Student: What is the target, and which nanobody do we start from?

Tutor: The target is an IrrE N-terminal-like domain-containing protein from Limosilactobacillus, possibly just one domain of it.

Target: MDVHNIVKQLNISVHYIDMEKPGYATISADKQLKFVFVSNRYPARVQKVTLIHELEHIAKQSGQTALYNATVSARLKMESEINRCVVYELVDDYIKHTGIEPENINYVDFMQLNYISSDYELVVKKTIKNYK

Starting nanobody: QVQLQESGGGLVQAGGSLRLSCAASGTLSGLNLMGWYRQAPGKERELVASIFTTGRLNYADSVKGRFTISRDNAKNTVYLQMNSLKPEDTAVYYCAVVQRRTGPTPGYYKYWGQGTQVTVSS

Predicted starting complex, target first:
């Protein structure tokens, strides 16, 4: 189940507005009206993370277990995709600043210099290997 | 701030040797990369050799077996021993330090020396 379908099934109105907070959700007292506000001041990646986190809060409060589990699954998938993108950007920056050819990058040195947790070792190794 | 001072460049005949030195002063992180980059006229600056504080080495393919990089972490000094020099090694050689930026903004600081000319005659 994707984010669009979660928004639809929770009957949520999503609004992108100019505000300092990354996101905000509100639910009417009768639970008929649900709003999520996402700040447009942040990069698209931050906006997507903000939206799914607000949807998860609403889904948890809804008491609909299947919909809540689907929302958690969508969040975990989105976070995994975002982590791959972040690692790619870090690898790209590393190459630009060091001048080391991609085939010569030592993943341990890269991870240590960037303070990357060992939990991401496989993502890092794959990203370096596939760098174009 | 990090300040870099290169020395050891000059004119040498093909087949000869030179040793470059670069001393870094200022605020260096405990984990950093020091290295040598070169720029020939009309070409982009390229990595020649680099060495992490951990001792891990990287060499450009064009210099493997001829150049040796080393560092003295206590002195924050990096050395490049250049043997079997060729006319195509002629360039301005720059020392550089790359280290992780501290604070909330991600990124790297890269500091450059002023460069030292290496000229290899036929």
């Amino acid at each position: 189940m994707d984010v669009h379908n979660i928004v639809k099934q929770l009957n949520i109105s999503v609004h992108y507005i100019d505000m300092e907070k990354p996101g905000y959700a509100t639910i009417s007292a009768d639970k008929q009206l649900k709003f999520v506000f996402v700040s447009n001041r942040y990069p698209a990646r931050v906006q997507k993370v903000t939206l799914i986190h607000e949807l998860e809060h609403i889904a948890k409060q809804s008491g609909q277990t299947a919909l809540y589990n689907a929302t958690v699954s969508a969040r975990l998938k989105m976070e995994s995709e975002i982590n791959r993108c972040v690692v790619y950007e870090l690898v790209d920056d590393y190459i630009k600043h060091t001048g080391i050819e991609p085939e010569n990058i030592n993943y341990v040195d890269f991870m240590q210099l960037n303070y990357i947790s060992s939990d991401y070792e496989l993502v890092v190794k794959k990203t370096i290997k596939n760098y174009k | 701030q990090v300040q870099l001072q290169e020395s050891g460049g000059g004119l040498v005949q093909a087949g000869g040797s030179l040793r470059l030195s670069c001393a870094a002063s200022g605020t260096l992180s405990g984990l950093n990369l020091m290295g040598w980059y070169r720029q020939a006229p009309g070409k982009e600056r390229e990595l020649v050799a680099s060495i992490f504080t951990t001792g891990r080495l990287n060499y450009a393919d064009s210099v493997k077996g001829r150049f040796t990089i080393s560092r003295d972490n206590a002195k924050n000094t990096v050395y490049l021993q250049m043997n079997s020099l060729k006319p195509e090694d002629t360039a301005v050689y720059y020392c550089a330090v790359v280290q992780r930026r501290t604070g909330p903004t991600p990124g790297y600081y890269k500091y450059w020396g002023q460069g030292t000319q290496v000229t290899v005659s036929s």

Residues are numbered sequentially along each chain, not by an antibody scheme. Nothing here is measured: structures and effects on binding all come from a model.

Student: How does the starting design sit?

Tutor: It has no reliable placement on the target. It is our first parent sequence, meaning the best design so far, against which a trial is compared.

Student: The first trial is Y108L, in the binder's CDR3. What happens?

Tutor: It is predicted to strengthen binding, and it is carried forward. The nanobody now has a defined pose. L108 nestles against the target's Y94, H97 and L113, and its backbone hydrogen-bonds to H97. A branched hydrocarbon side chain probably fits among those residues more easily than tyrosine's long, polar-tipped ring.

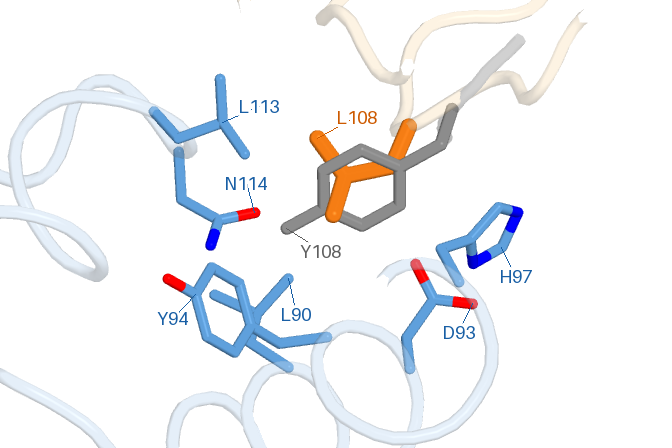
Y108L near target Y94, H97 and L113, with the old side chain gray, the new one orange and target residues blue. These views use one predicted model apiece and draw its polar contacts as dashes; only those that persist from model to model count as bonds in the text.

Student: What about L108D at the same spot?

Tutor: Computed binding goes down, so leucine stays. Aspartate keeps no lasting contact with the target, presumably because a charged group is costly to bury against a largely nonpolar patch. The binder's R101 gains a salt bridge to target D93, but its V98 loses touch with target H97.

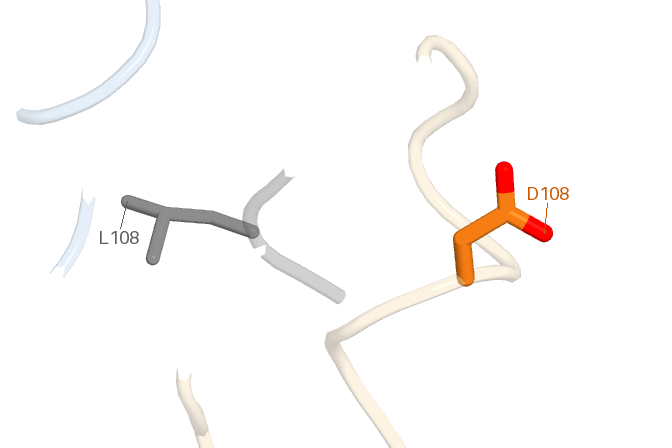
Close-up of L108D on the binder.

Student: And F52L in CDR2, together with L108R and Y109R in CDR3?

Tutor: Predicted affinity falls sharply, and no reliable pose remains. In the parent sequence, F52 rests on target D109 and the binder's Y109 only grazes target H97. Putting a charge in place of L108 is a plausible culprit, but three swaps share the blame.

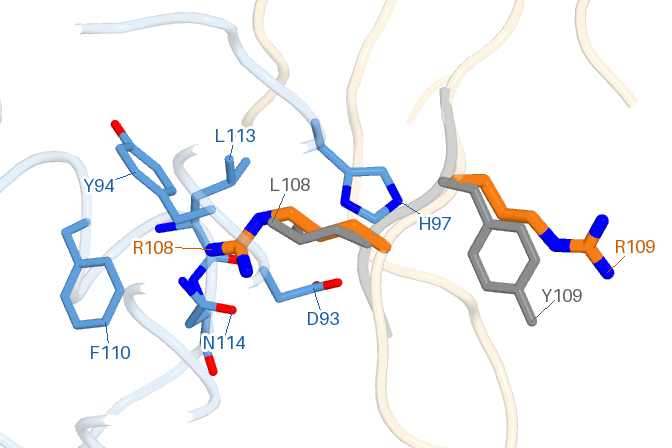
L108R and Y109R near target D93, Y94, H97 and L113.

Student: What does F52L do alone?

Tutor: The modelled interaction gets weaker, though less drastically. Leucine still lies against target D109, but the binder's L33 loses contact with target T98. The broad phenylalanine ring may help seat the neighbouring CDR1 loop, and it is retained.

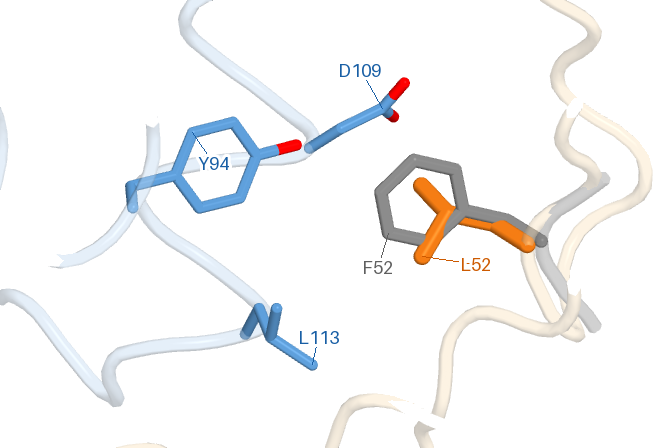
F52L near target Y94, D109 and L113.

Student: Suppose we try L108F.

Tutor: That is predicted to be very harmful. The model can no longer place the nanobody with confidence. Phenylalanine is hydrophobic like leucine, so the space between target Y94, H97 and L113 seems to select for shape as well.

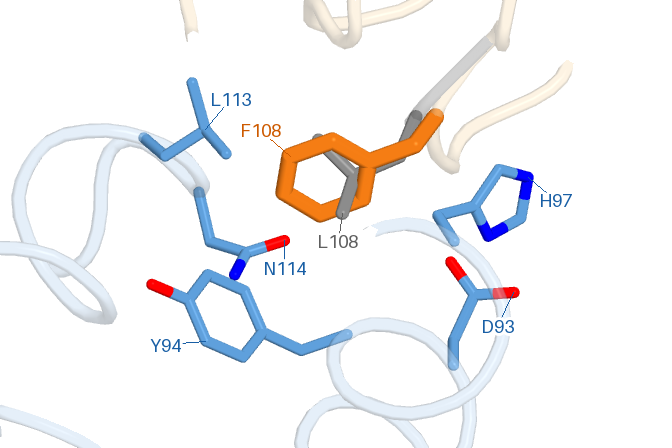
L108F near target Y94, H97 and L113.

Student: And L108F paired with F52I?

Tutor: This pair is predicted to weaken binding, and the parent sequence stands. The drop is smaller than with L108F alone, but again there is no dependable pose, so contacts cannot explain the difference.

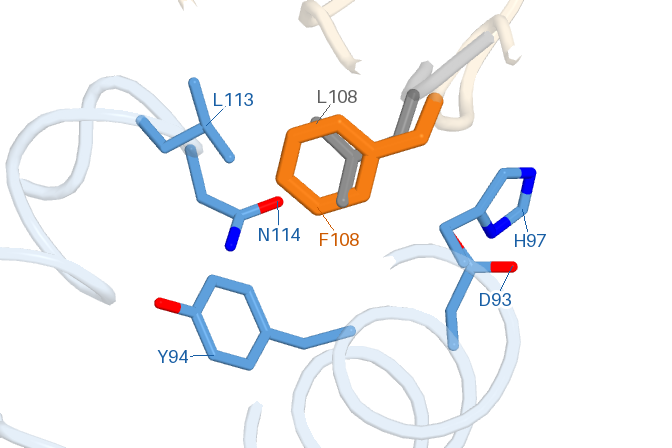
L108F near target D93, Y94, H97 and L113.

Student: How about F52L and L57I in CDR2, with L108Y?

Tutor: Computed binding drops steeply, and the pose is lost. The binder's L57 has no stable target contact to give up. The other two swaps shrink F52 and restore the starting tyrosine, both already unfavorable in the predictions, so we learn little about L57I.

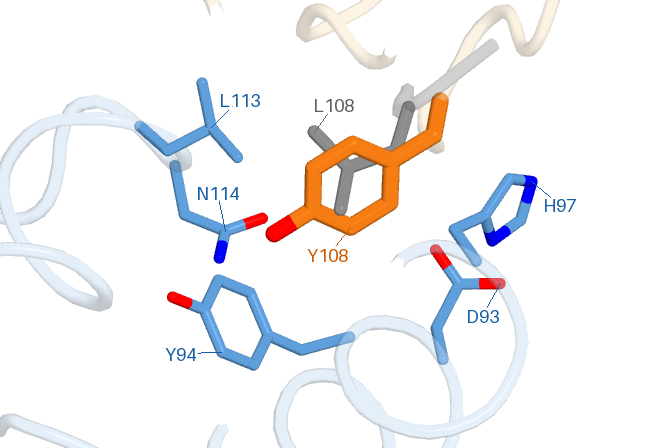
L108Y near target Y94, H97, L113 and N114.

Student: Next comes N32G in CDR1, with V98A and Y109K in CDR3.

Tutor: The modelled interaction becomes much weaker, with no trustworthy pose. In the parent sequence, the binder's V98 leans on target H97, while its N32 and Y109 just brush target L113 and H97, respectively. Alanine offers less packing surface, glycine may loosen the loop and lysine adds charge, but their effects cannot be separated.

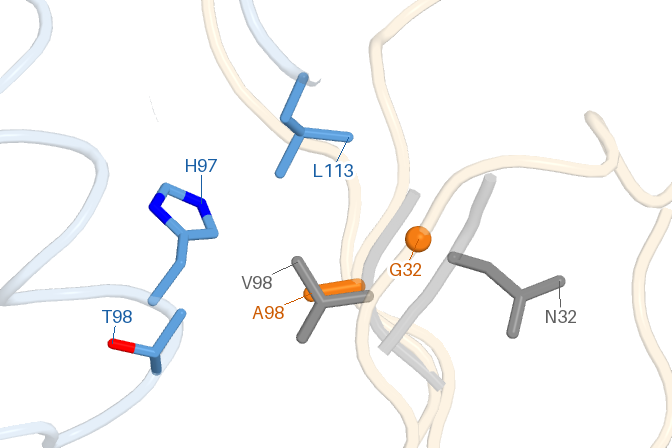
V98A and N32G near target H97, T98 and L113.

Student: What of L33M in CDR1 with T102N in CDR3?

Tutor: Predicted affinity rises, and both join the parent sequence. M33 rests on target T98 as leucine did, and binder position 102 makes no lasting contact either way. Around them, F52 reaches target I100, and L108 adds contact with target N114 and a backbone hydrogen bond to target D93. The binder's L31 leaves target L113, and its R100 loses a hydrogen bond to target N114. Flexible methionine may let the surfaces settle differently, though neither swap is tested alone.

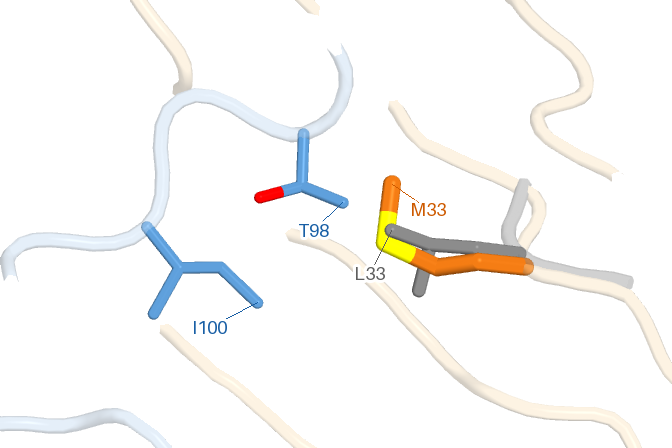
L33M near target T98 and I100.

Student: On this new parent sequence, what does L108Y do alone?

Tutor: It is predicted to weaken binding severely. The defined pose disappears, and with it leucine's packing and its backbone hydrogen bonds to target D93 and H97. As with phenylalanine, the ring is probably a poor fit.

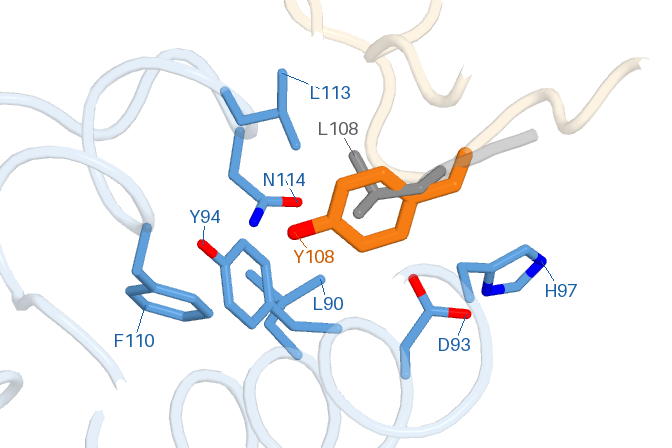
L108Y near target D93, Y94, H97, L113 and N114.

Student: What about L31I, in CDR1?

Tutor: Computed binding goes up, and we keep it. Leucine touches target Q112 and Y115. Isoleucine holds both, adds target L113 and makes a backbone hydrogen bond to Y115, to which the binder's S29 now also hydrogen-bonds. Branching closer to the backbone may position the loop better without giving up hydrophobic surface.

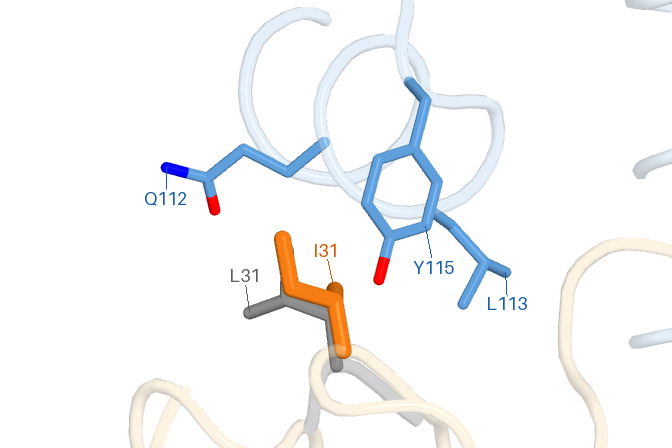
L31I near target Q112, L113 and Y115.

Student: Then I31L, R56E in CDR2, and L108G together?

Tutor: The combination is predicted to be very harmful, and it has no settled pose. Each swap is suspect. I31L undoes the last gain, and glycine strips away L108's side chain. The binder's R56 touches target N106 and forms a salt bridge with target D109, which glutamate would tend to repel.

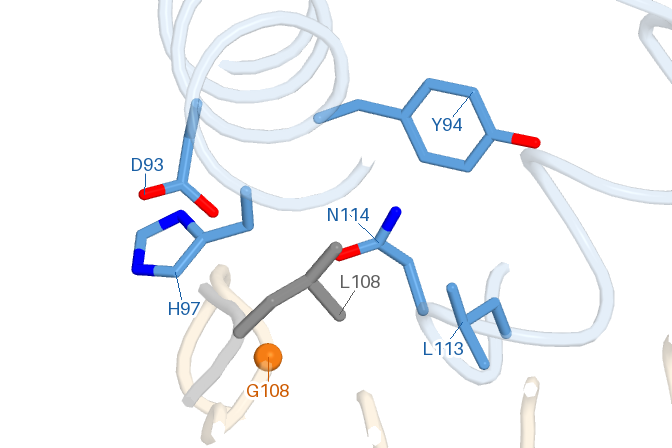
L108G near target Y94, H97 and L113.

Student: What happens with Y109E on the binder?

Tutor: The modelled interaction weakens, so tyrosine stays for this round. Either residue only skims target H97. Elsewhere, the binder's S29 and I31 let go of target Y115, while F52 gains target Y94. Losing that CDR1 hold may matter, but the local contacts don't show why it happens.

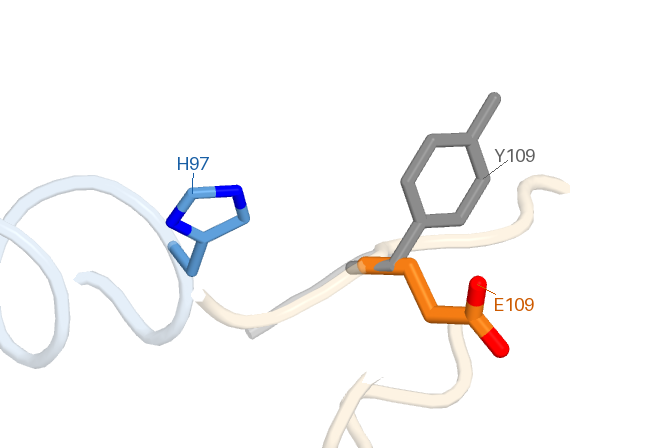
Y109E near target H97.

Student: And F52Y and N58D in CDR2, with G107K in CDR3?

Tutor: Predicted affinity falls a long way, and the placement becomes uncertain. The binder's F52 and N58 both lie on target I100, where an added hydroxyl or charge may be unwelcome. Its G107 sits lightly against target L90, D93 and N114, perhaps leaving little room for lysine. Any of the three could be responsible.

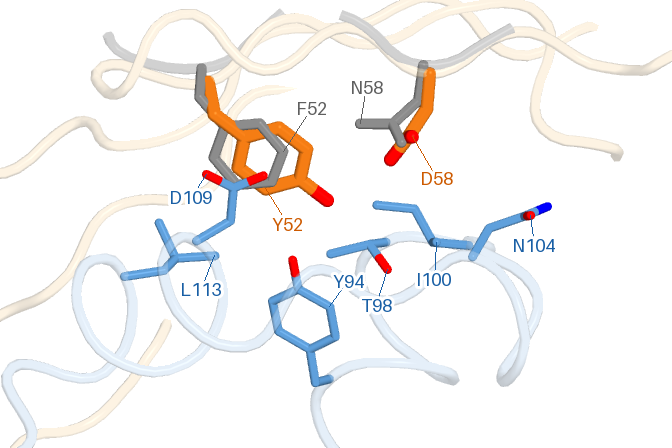
F52Y and N58D near target Y94, I100, N104 and D109.

Student: What about R56S, with P106L in CDR3 and Y109E?

Tutor: Together they are predicted to be helpful, and all three are carried forward. Serine replaces arginine's salt bridge to target D109 with a hydrogen bond, so a small polar group can serve there. L106 brushes target V86 as well as the L90 that proline grazes, and E109 still barely reaches target H97. The binder's F52 gains target L113, and its R100 gains target N114. Since Y109E alone lowers computed binding, the gain probably involves the other swaps or the combination.

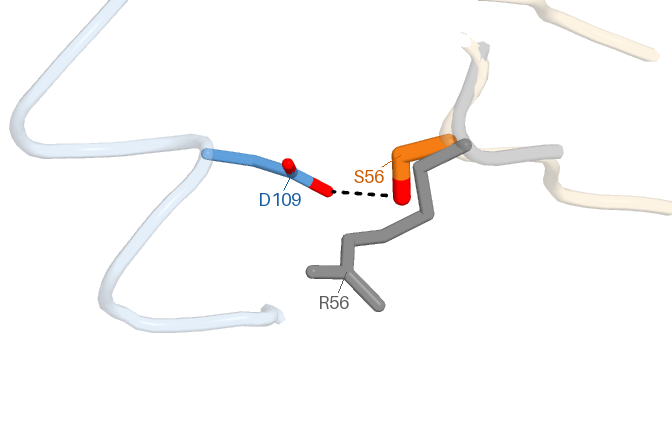
R56S near target D109.

Student: And reversing that binder charge with E109R?

Tutor: Computed binding goes down sharply, so glutamate stays. Arginine makes the same glancing contact with target H97, but the pose shifts. The binder's I31 leaves target Q112 and L113, and S29 loses its hydrogen bond to target Y115. New contacts, including a hydrogen bond from binder T54 to target D109, apparently don't compensate. The added positive charge might disturb CDR3, which already carries several.

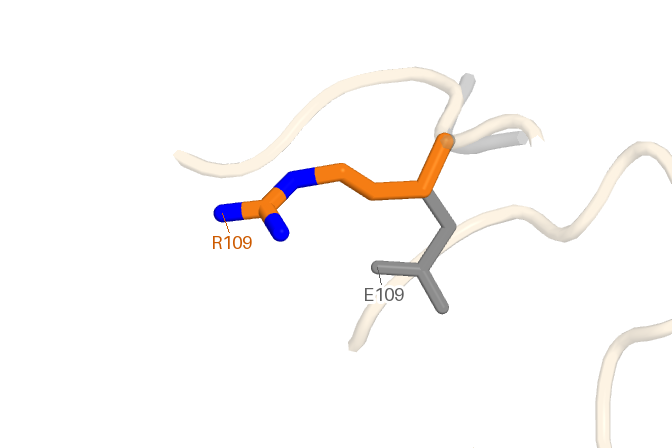
Close-up of E109R on the binder.

Student: What does N58I do?

Tutor: The modelled interaction gets far weaker, and the swap is dropped. Isoleucine rests on target I100 just as asparagine does, so the local contact doesn't explain it. Farther off, binder T54 again bonds to target D109, while S29 and I31 lose their hydrogen bonds to target Y115. A seemingly good hydrophobic match may nudge the nanobody away from its CDR1 hold.

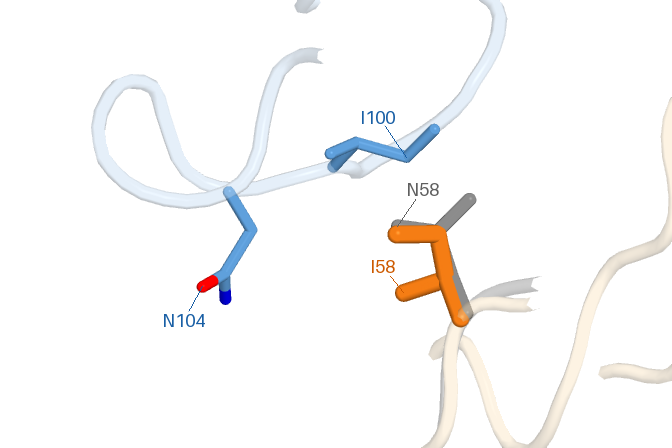
N58I near target I100 and N104.

Student: Which design comes out best overall?

Tutor: The one carrying L31I, L33M, R56S, T102N, P106L, Y108L and Y109E. It has a confidently modelled interface and is predicted to bind far more strongly than the start.

Final nanobody: QVQLQESGGGLVQAGGSLRLSCAASGTLSGINMMGWYRQAPGKERELVASIFTTGSLNYADSVKGRFTISRDNAKNTVYLQMNSLKPEDTAVYYCAVVQRRNGPTLGLEKYWGQGTQVTVSS

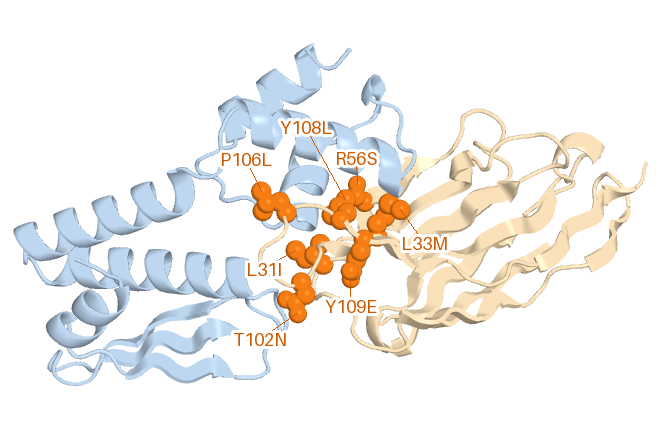
The whole final complex, with the target pale blue, the binder pale orange and side chains that differ from the start as orange spheres.

Student: So what does this target want from a binder?

Tutor: Above all, the predictions favor leucine at binder position 108, set against the target's helical Y94, H97 and L113, with backbone hydrogen bonds to D93 and H97. The binder's V98 and K110 also lean on H97.

In CDR1, they favor isoleucine at 31 against target Q112, L113 and Y115, with S29 hydrogen-bonding to Y115 and a nonpolar side chain such as M33 on target T98. In CDR2, they favor F52's ring across target I100, D109 and L113, asparagine at 58, and a hydrogen-bond donor at 56 for target D109. The binder's framework contributes too, with Y37 on target T98 and L47 on target G99 and I100.

They disfavor an aromatic ring or a charge at binder position 108, a smaller side chain at 52, isoleucine at 58 and arginine at 109. Swaps that loosen CDR1's hydrogen bonds to target Y115 also come with weaker predicted binding, even when they add contacts elsewhere.